Designing a minibinder for ribosomal-protein-alanine acetyltransferase from Lactococcus termiticola

Target sequence: MLLTRKKRLMIRLRRLEASQENCDQLAGRIFALLDEVYEGNSPWTRQVIEGNLQNPSSIYFLAEDEADRLQAFLSVTELVDELEITNIAVRPESQGQGIATSLMQQLSYFEGRLFLEVRRSNLKAQGLYKKLGFEAFHERKNYYSHPIEDAILMKKEA

Starting binder sequence: MSARERRDEFFLDYRDAMHEFGEAISAAGSPEELAELLKAQQELFAYAIVVLRKMRDEIRAEA

Backbone model:
């Protein structure tokens, strides 16, 4: 039985400064991923993604397979000594391979405070964030829509 | 109230405002409405950067 090669050869991570890409083409790839993950209810429209990619404080981390197909991404916004995680998503076919953890680990360069918001019902994501050192510190009632749901705000101190 | 506590309170207020913009942008009914919302959001972001830099300097001066 042949030993499999390490999975690092199947998924490549890369960082993008949002102001340096062809925003239309990249926004399309990101929207297609979000559309699949959210089954047609993407939290961001393609137009919102395109605008966010042009924001100089936006940073994207992409996870691509050997065919250059986008399998996951992480988007963040740097705000002086704070960093907001604004979106993270992994295609269903690639879930369970530690890709979300690997993307979140790309943020180790940042010396300030990290924070995010997550649906109260998303216990899987909350569990991941807790393992990465985040703690819940606040909540917002009826913060999300479609469906209406509370948000849990989480932070990781520097 | 400490400079750090003031920074934290401002940051939470900023996030609340940005959430409201996100909701309005998602519900925008015309290209004109969308453009106005995106511009206002960018102005809030630019304002927040100025304020947060000033607060960071205040925190450093207290250290």
């Amino acid at each position: 039985m042949l030993l499999t090669r390490k999975k690092r050869l199947m998924i490549r991570l890369r960082r993008l400064e949002a102001s340096q890409e062809n925003c239309d083409q990249l926004a399309g790839r990101i929207f297609a991923l979000l559309d699949e993950v959210y089954e047609g209810n993407s939290p961001w429209t393609r137009q919102v993604i395109e605008g966010n990619l042009q924001n100089p404080s936006s940073i994207y981390f992409l996870a691509e397979d050997e065919a250059d197909r986008l399998q996951a991404f992480l988007s963040v916004t740097e705000l002086v000594d704070e960093l907001e995680i604004t979106n993270i998503a992994v295609r269903p076919e690639s879930q369970g391979q530690g890709i979300a953890t690997s993307l979140m680990q790309q943020l180790s360069y940042f010396e300030g405070r990290l924070f995010l918001e997550v649906r109260r019902s998303n216990l899987k994501a909350q569990g991941l964030y807790k393992k990465l050192g985040f703690e819940a510190f606040h909540e917002r009632k009826n913060y999300y829509s479609h469906p209406i749901e509370d948000a849990i705000l989480m932070k990781k101190e520097a | 109230m400490s400079a750090r506590e003031r920074r934290d309170e401002f940051f939470l207020d900023y996030r609340d405002a940005m959430h409201e913009f996100g909701e309005a942008i998602s519900a925008a009914g015309s290209p004109e409405e969308l453009a106005e919302l995106l511009k206002a959001q960018q102005e809030l972001f630019a304002y927040a950067i100025v304020v947060l830099r000033k607060m960071r300097d205040e925190i450093r001066a207290e250290a």

All structures and binding effects here are computed rather than measured, and they may be mistaken.

What happens with Arg56→Met, in the binder's second helix? Computed binding goes down. Arg56 rests against the target's Val80, whereas the methionine mutant cannot be placed on the target with confidence. Methionine keeps a long, flexible chain but has no charge, so the positive tip may matter beside this loop, which also holds the target's Asp81. The starting sequence remains the working design.

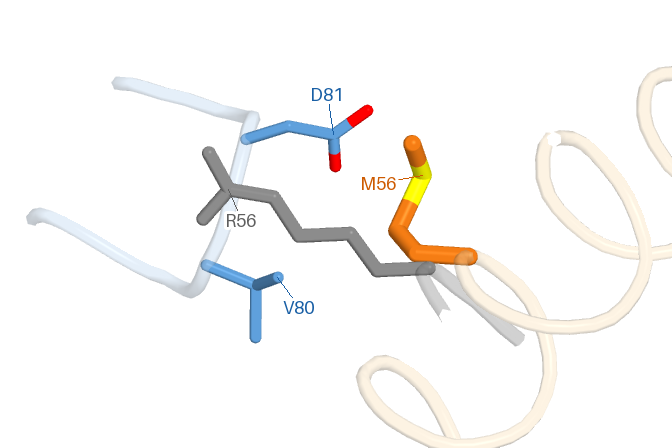
Arg56→Met near the target's Val80 and Asp81, with the old side chain gray, the new one orange and target residues blue, as in all the close-ups. In every panel, a dashed line is a polar contact in that particular model; some don't hold up in repeat predictions, and the text doesn't count them.

How does Arg15→Glu, in the first helix, fare? Predicted binding is much weaker. Arg15 forms salt bridges with Glu84 and Glu117 on the target's strands, and the mutant has no reliable bound arrangement. Putting a negative charge beside those glutamates probably turns attraction into repulsion.

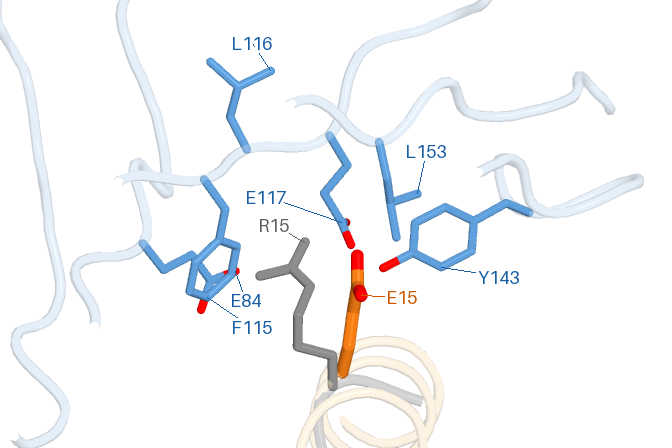
Arg15→Glu laid onto the working design's pose, with the target's Glu84, Phe115 and Glu117.

What about Asp16→Asn, one residue along? Computed binding is about the same. The salt bridge from Asp16 to the target's Arg140 dwindles to a glancing contact, as suits a neutral amide. Meanwhile the backbone of binder Leu12 gains a hydrogen bond to Arg140, and binder Ile25 meets the target's Val48. Either these compensate or the bridge contributes little. The working design keeps Asp16.

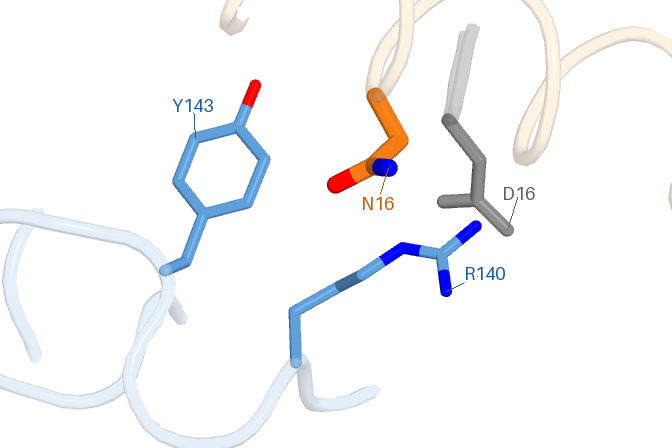
Asp16→Asn beside the target's Arg140 and Tyr143.

What does Asp8→Leu do near the start of the first helix? This mutant is a far poorer predicted binder, with an uncertain placement on the target. Asp8 lies close to the like charge of the target's Glu82, but it also forms a salt bridge with the target's Arg113. Leucine removes both interactions, and the result suggests that the bridge is worth more than the repulsion costs.

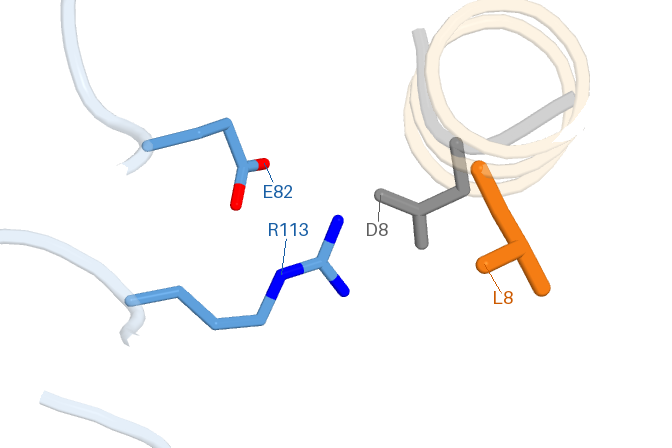
Leu in place of Asp8, laid onto the working design's pose near the target's Glu82 and Arg113.

How does the second helix take Leu52→Trp? Predicted binding hardly moves. Tryptophan keeps leucine's contacts with the target's Leu79 and Val80, reaches Glu82 and hydrogen-bonds to Asp81, and the Leu12 backbone bond to the target's Arg140 appears again. However, binder Phe11 loses its contacts with Leu79 and Glu82. The big ring seems to gain ground at a neighbor's expense, and Leu52 stays.

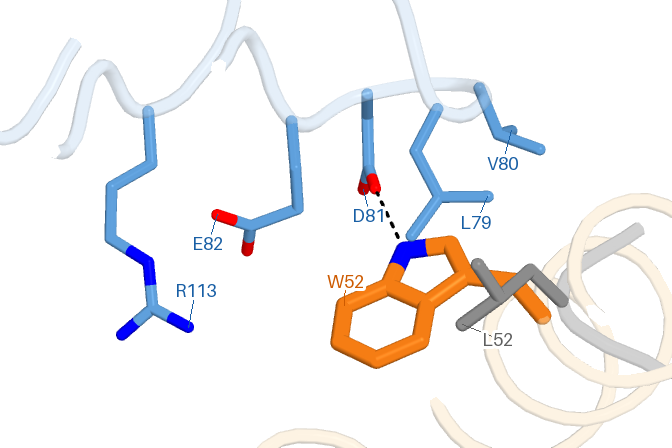
Leu52→Trp among the target's Leu79, Val80, Asp81 and Glu82.

What follows from Phe11→Ile, in the first helix? Computed binding goes up sharply. Phenylalanine touches the target's Leu79, Glu82 and Phe115, and isoleucine keeps only the last two. Binder Leu12 now lies against the target's His138 and bonds through its backbone to Arg140, while binder Ile25 meets Val48. A smaller hydrophobic side chain may let the helix settle more closely, although the Arg140 and Val48 contacts also arose with Asp16→Asn, to no benefit. This mutant becomes the working design.

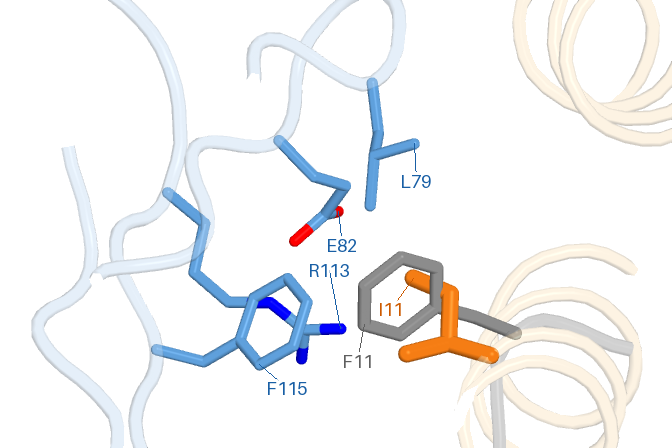
Phe11→Ile with the target's Leu79, Glu82 and Phe115.

Where does Arg53→Phe, in the second helix, lead? The mutant is predicted to bind worse. Both side chains touch the target's Val80, but with the ring in place, binder Ile49 loses its own contact with that valine. A rigid aromatic group may share this small surface less easily than a flexible arginine does, so Arg53 is retained.

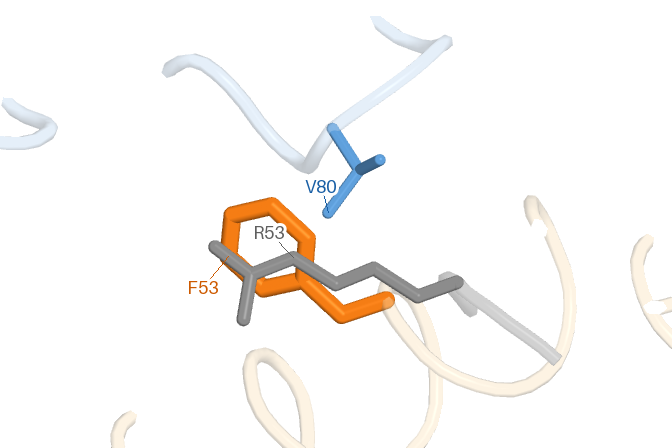
Arg53→Phe next to the target's Val80.

What is the effect of Leu12→Glu, in the first helix? Computed binding drops steeply, and no dependable model of the complex emerges. Leu12 covers the target's His138, and its backbone hydrogen-bonds to Arg140. An acid might seem a natural partner for that arginine, but the site apparently needs a nonpolar side chain, perhaps because a charge tucked against the strand would have to shed its water.

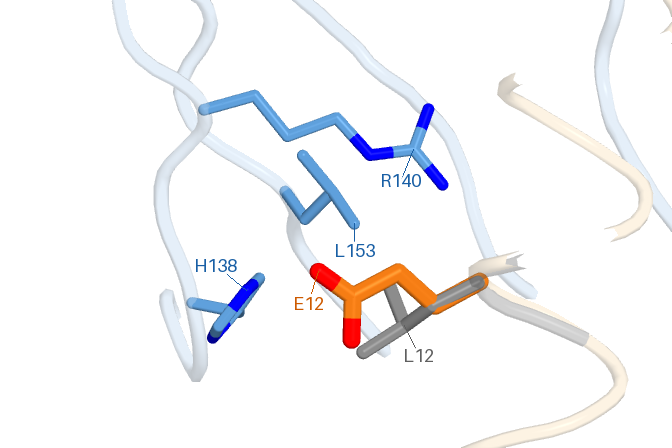
Leu12→Glu laid onto the working design's pose, with the target's His138, Arg140 and Leu153.

And Arg15→Leu, a turn farther along? Predicted binding is stronger. Arginine's salt bridges with the target's Glu84 and Glu117 disappear, while leucine keeps the contact with Phe115 and nestles against Glu117. Binder Glu23 also gains a hydrogen bond to the target's Ser145. Despite the acids around it, this spot seems to reward compact hydrophobic packing over charge pairing. Leu15 joins Ile11 in the working design.

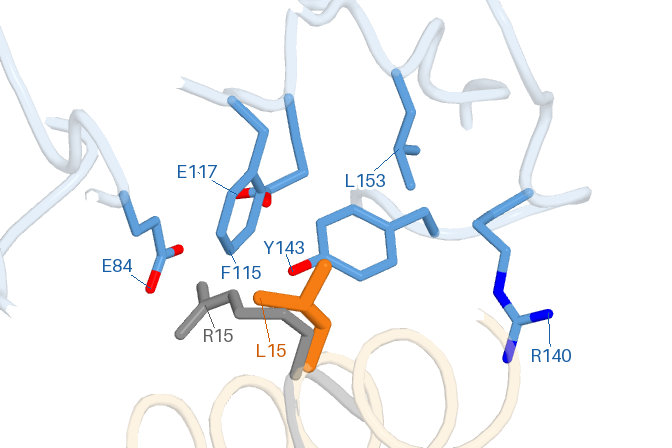
Arg15→Leu among the target's Glu84, Phe115 and Glu117.

What comes of Gln42→Met, in the second helix? The mutant is predicted to bind far worse. Glutamine only grazes the target's Asn55, and methionine makes fuller contact with it. Yet the first helix loses contacts at both ends: Arg7 with the target's Glu82, Ile25 with Gln47, and the hydrogen bond from Ser26 to Thr45. The local gain may come at the price of shifting the whole binder, and Gln42 stays.

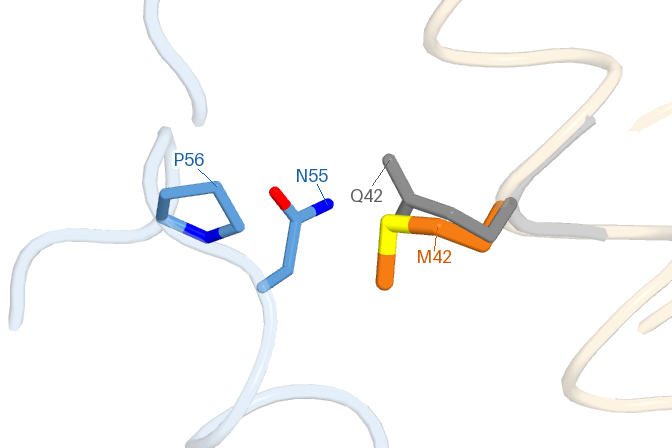
Gln42→Met beside the target's Asn55 and Pro56.

How does Ile11→Arg compare with the working design? Its predicted binding is far weaker. Arginine keeps the contacts with the target's Glu82 and Phe115, adds Leu79 and forms a salt bridge with Glu82. Binder Arg7 also pairs with Asp81, but binder Asp8 ends up near the like charge of Glu82, and the bond from Glu23 to the target's Ser145 is lost. As with phenylalanine, a side chain big enough to reach Leu79 seems to fit poorly here, even with a new salt bridge.

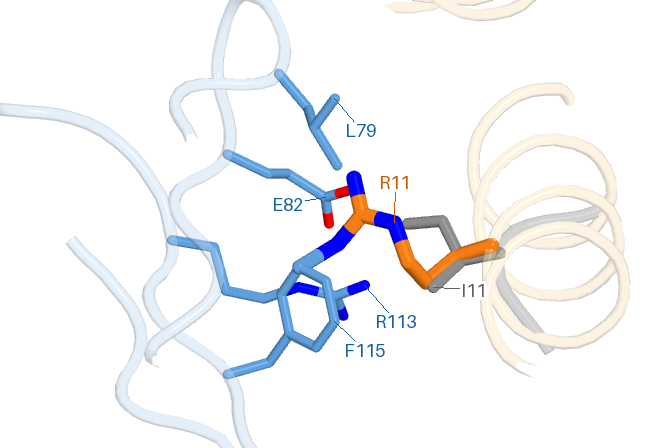
Ile11→Arg with the target's Leu79, Glu82, Arg113 and Phe115.

What does Arg56→Tyr bring to the second helix? Computed binding goes down a long way. In the working design, Arg56 lies against the target's Val80 and Asp81. Tyrosine keeps Asp81 but leaves Val80 for Glu82, to which it hydrogen-bonds. Binder Arg60 gains a salt bridge with Asp81, while binder Arg7 stops packing against Glu82. Taken with the methionine mutant, this suggests that the acidic loop prefers a positive side chain at position 56.

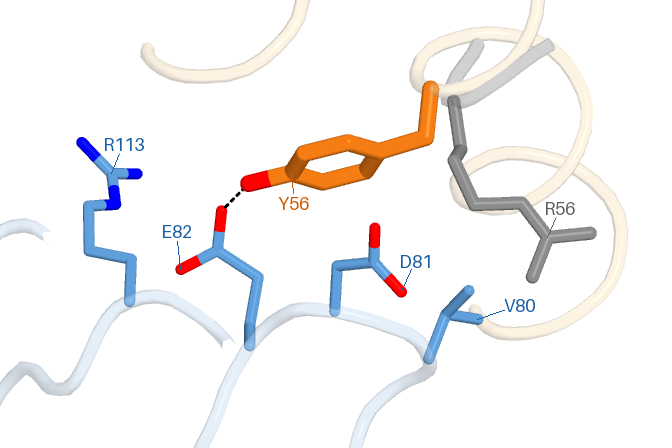
Arg56→Tyr near the target's Val80, Asp81 and Glu82.

What happens when the mutation is Asp8→Tyr? The result is a much poorer predicted binder, whose position on the target is unresolved. Tyrosine is bulky and, for all the polarity of its hydroxyl, cannot reproduce the salt bridge from Asp8 to the target's Arg113. Leucine cannot either, so the lost negative charge is the simplest explanation for both results.

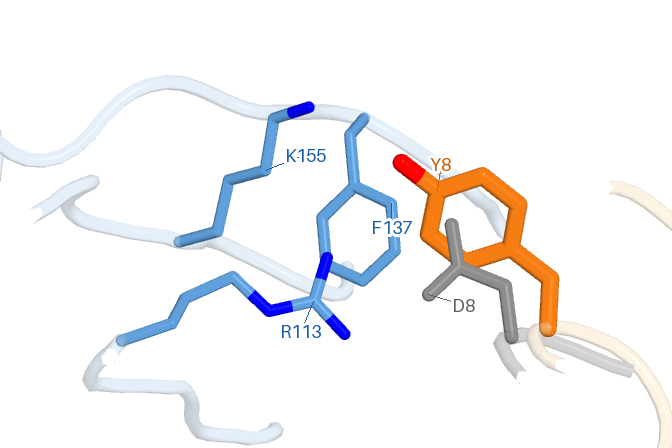
Asp8→Tyr laid onto the working design's pose, with the target's Arg113, Phe137 and Lys155.

What about Glu58→Lys, late in the second helix? Predicted binding is much weaker. Neither side chain has a lasting contact with the target, yet binder Ser26 loses its hydrogen bond to the target's Thr45, and binder Leu52 comes away from Leu79. The contacts do not explain why a charge reversal outside the interface should do this. Glu58 is kept.

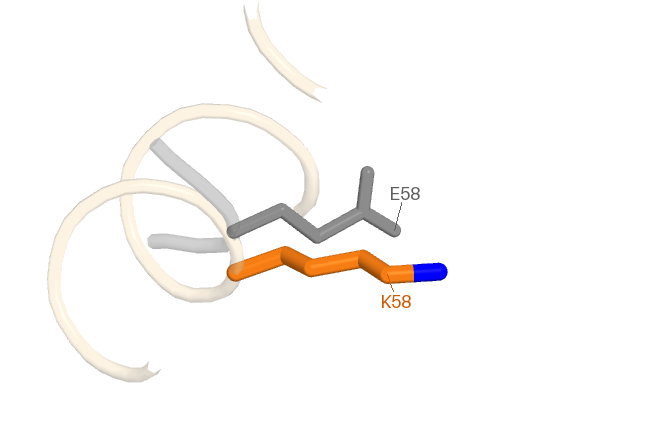
Glu58→Lys, with no target residue close enough to be drawn.

How does Ile25→Tyr, near the end of the first helix, turn out? The mutant is predicted to bind worse. Isoleucine fits against Gln47 and Val48 in a target helix, whereas tyrosine touches only Val48. Binder Ser26 loses both its packing and its hydrogen bond with the target's Thr45, and binder Ile11 parts from Glu82. The larger ring may prop this end of the helix away from the target.

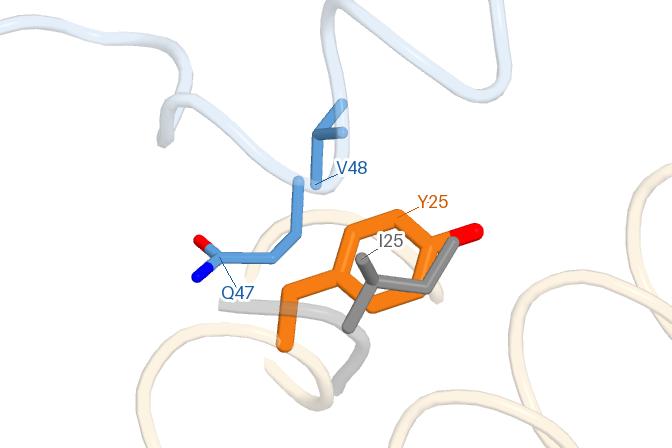
Ile25→Tyr against the target's Gln47 and Val48.

What does Ile11→Leu change? Computed binding stays roughly level. Leucine still touches the target's Glu82 but gives up Phe115, so that contact seems dispensable. The two side chains have the same size and differ in branching, which suggests that modest bulk and a nonpolar character matter more here than exact shape. The working design keeps Ile11.

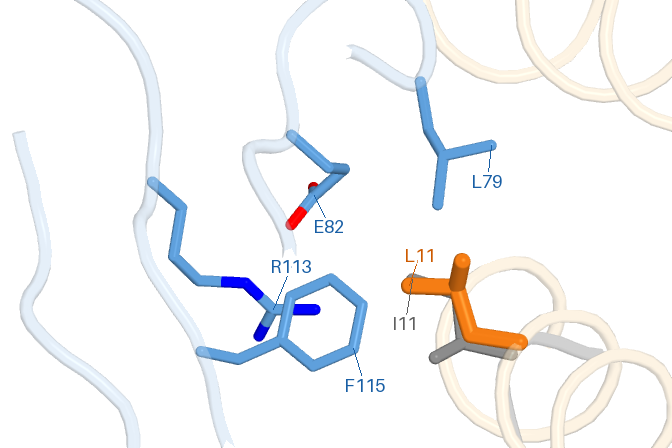
Ile11→Leu near the target's Glu82 and Phe115.

And how does Leu15→Met fare? It makes a poorer predicted binder. Methionine keeps the contacts with the target's Phe115 and Glu117 and extends to Leu153, while binder Asp16 packs against Arg140. Against that, binder Arg7 loses its packing with Glu82, Glu23 its bond to Ser145, and Arg53 its contact with Val80. Being hydrophobic is evidently not enough, and the longer chain may disturb how the binder sits.

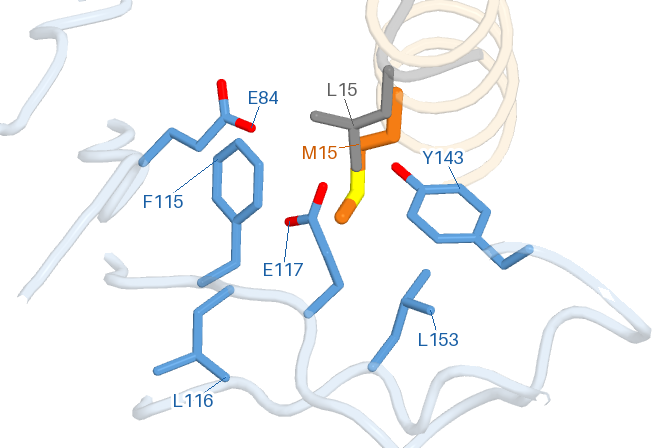
Leu15→Met with the target's Phe115, Glu117 and Leu153.

What does Leu15→His do at the same position? Computed binding falls a great deal. Histidine touches the target's Phe115 and hydrogen-bonds to Glu84, but lacks leucine's contact with Glu117. Binder Arg7 abandons Glu82 for a salt bridge with Asp81, and binder Ile11 loses Phe115. A flat, polar ring appears to be a poor substitute for a compact nonpolar group, so Leu15 remains.

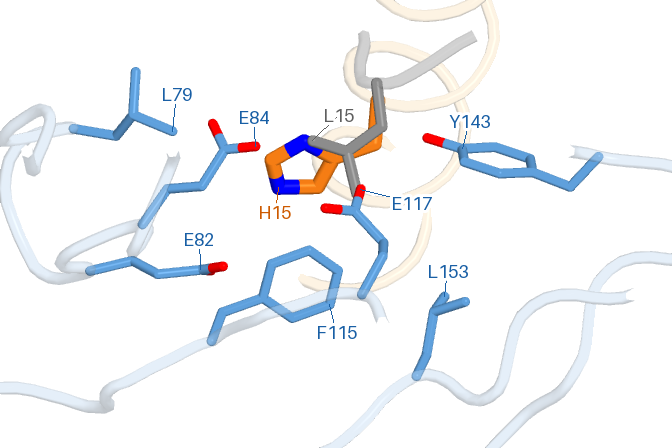
Leu15→His among the target's Glu84, Phe115 and Glu117.

What is the outcome of Leu38→Arg, in the second helix? The mutant is predicted to bind better. Leucine merely brushes the target's Gly51, whereas arginine forms a salt bridge with Glu50 and a hydrogen bond to the backbone of Gln47. The backbone of binder Ile25 also gains a hydrogen bond to Gln47. The long, charged side chain probably helps by reaching polar partners that leucine cannot use, with no other contact sacrificed. This mutation is carried forward.

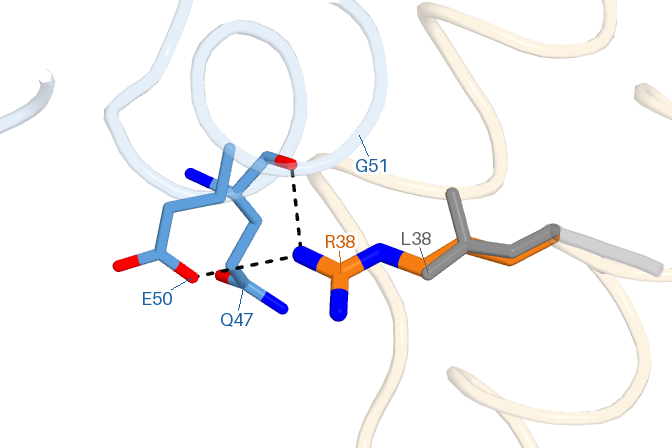
Leu38→Arg beside the target's Gln47, Glu50 and Gly51.

The best design overall is Phe11→Ile/Arg15→Leu/Leu38→Arg. It is predicted to bind far better than the starting design, and its interface is modelled with confidence.

Final binder sequence: MSARERRDEFILDYLDAMHEFGEAISAAGSPEELAELRKAQQELFAYAIVVLRKMRDEIRAEA

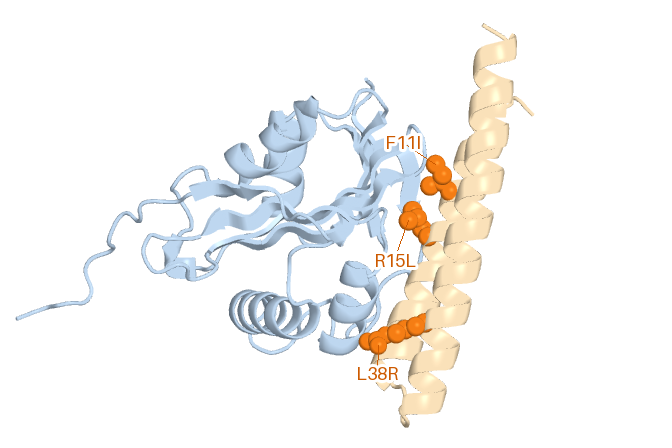
The whole final complex, with the target pale blue, the binder pale orange and the side chains that differ from the start as orange spheres.

Along the binder's first helix, the predictions favor medium-sized hydrophobic side chains facing the target's strands: isoleucine or leucine at position 11 by Glu82, leucine at 12 against His138, Arg140 and Leu153, and leucine at 15 against Phe115 and Glu117. They also favor an acid at position 8, paired with the target's Arg113, whereas the charge at 16 appears less important. Farther along, compact Ile25 fits the target's Gln47 and Val48. The final model adds hydrogen bonds from binder His19, Glu23 and Ser26 to the target's Tyr143, Ser145 and Thr45, though these positions are untested.

On the second helix, binder Phe45, Ile49 and Leu52 cover the target's Leu79, and tryptophan is tolerated at 52. The predictions favor arginine at 38 for the target's Glu50, and at 53 and 56 beside the loop holding Val80 and Asp81, along with the original Gln42 and Glu58.

They argue against large side chains at 11 and 25, acids at 12 and 15, methionine or histidine at 15, and removing the charge at 8 or 56. Above all, the predictions favor side chains that fit their own site while leaving the rest of the interface in place, since a new local contact often fails to make up for those lost elsewhere.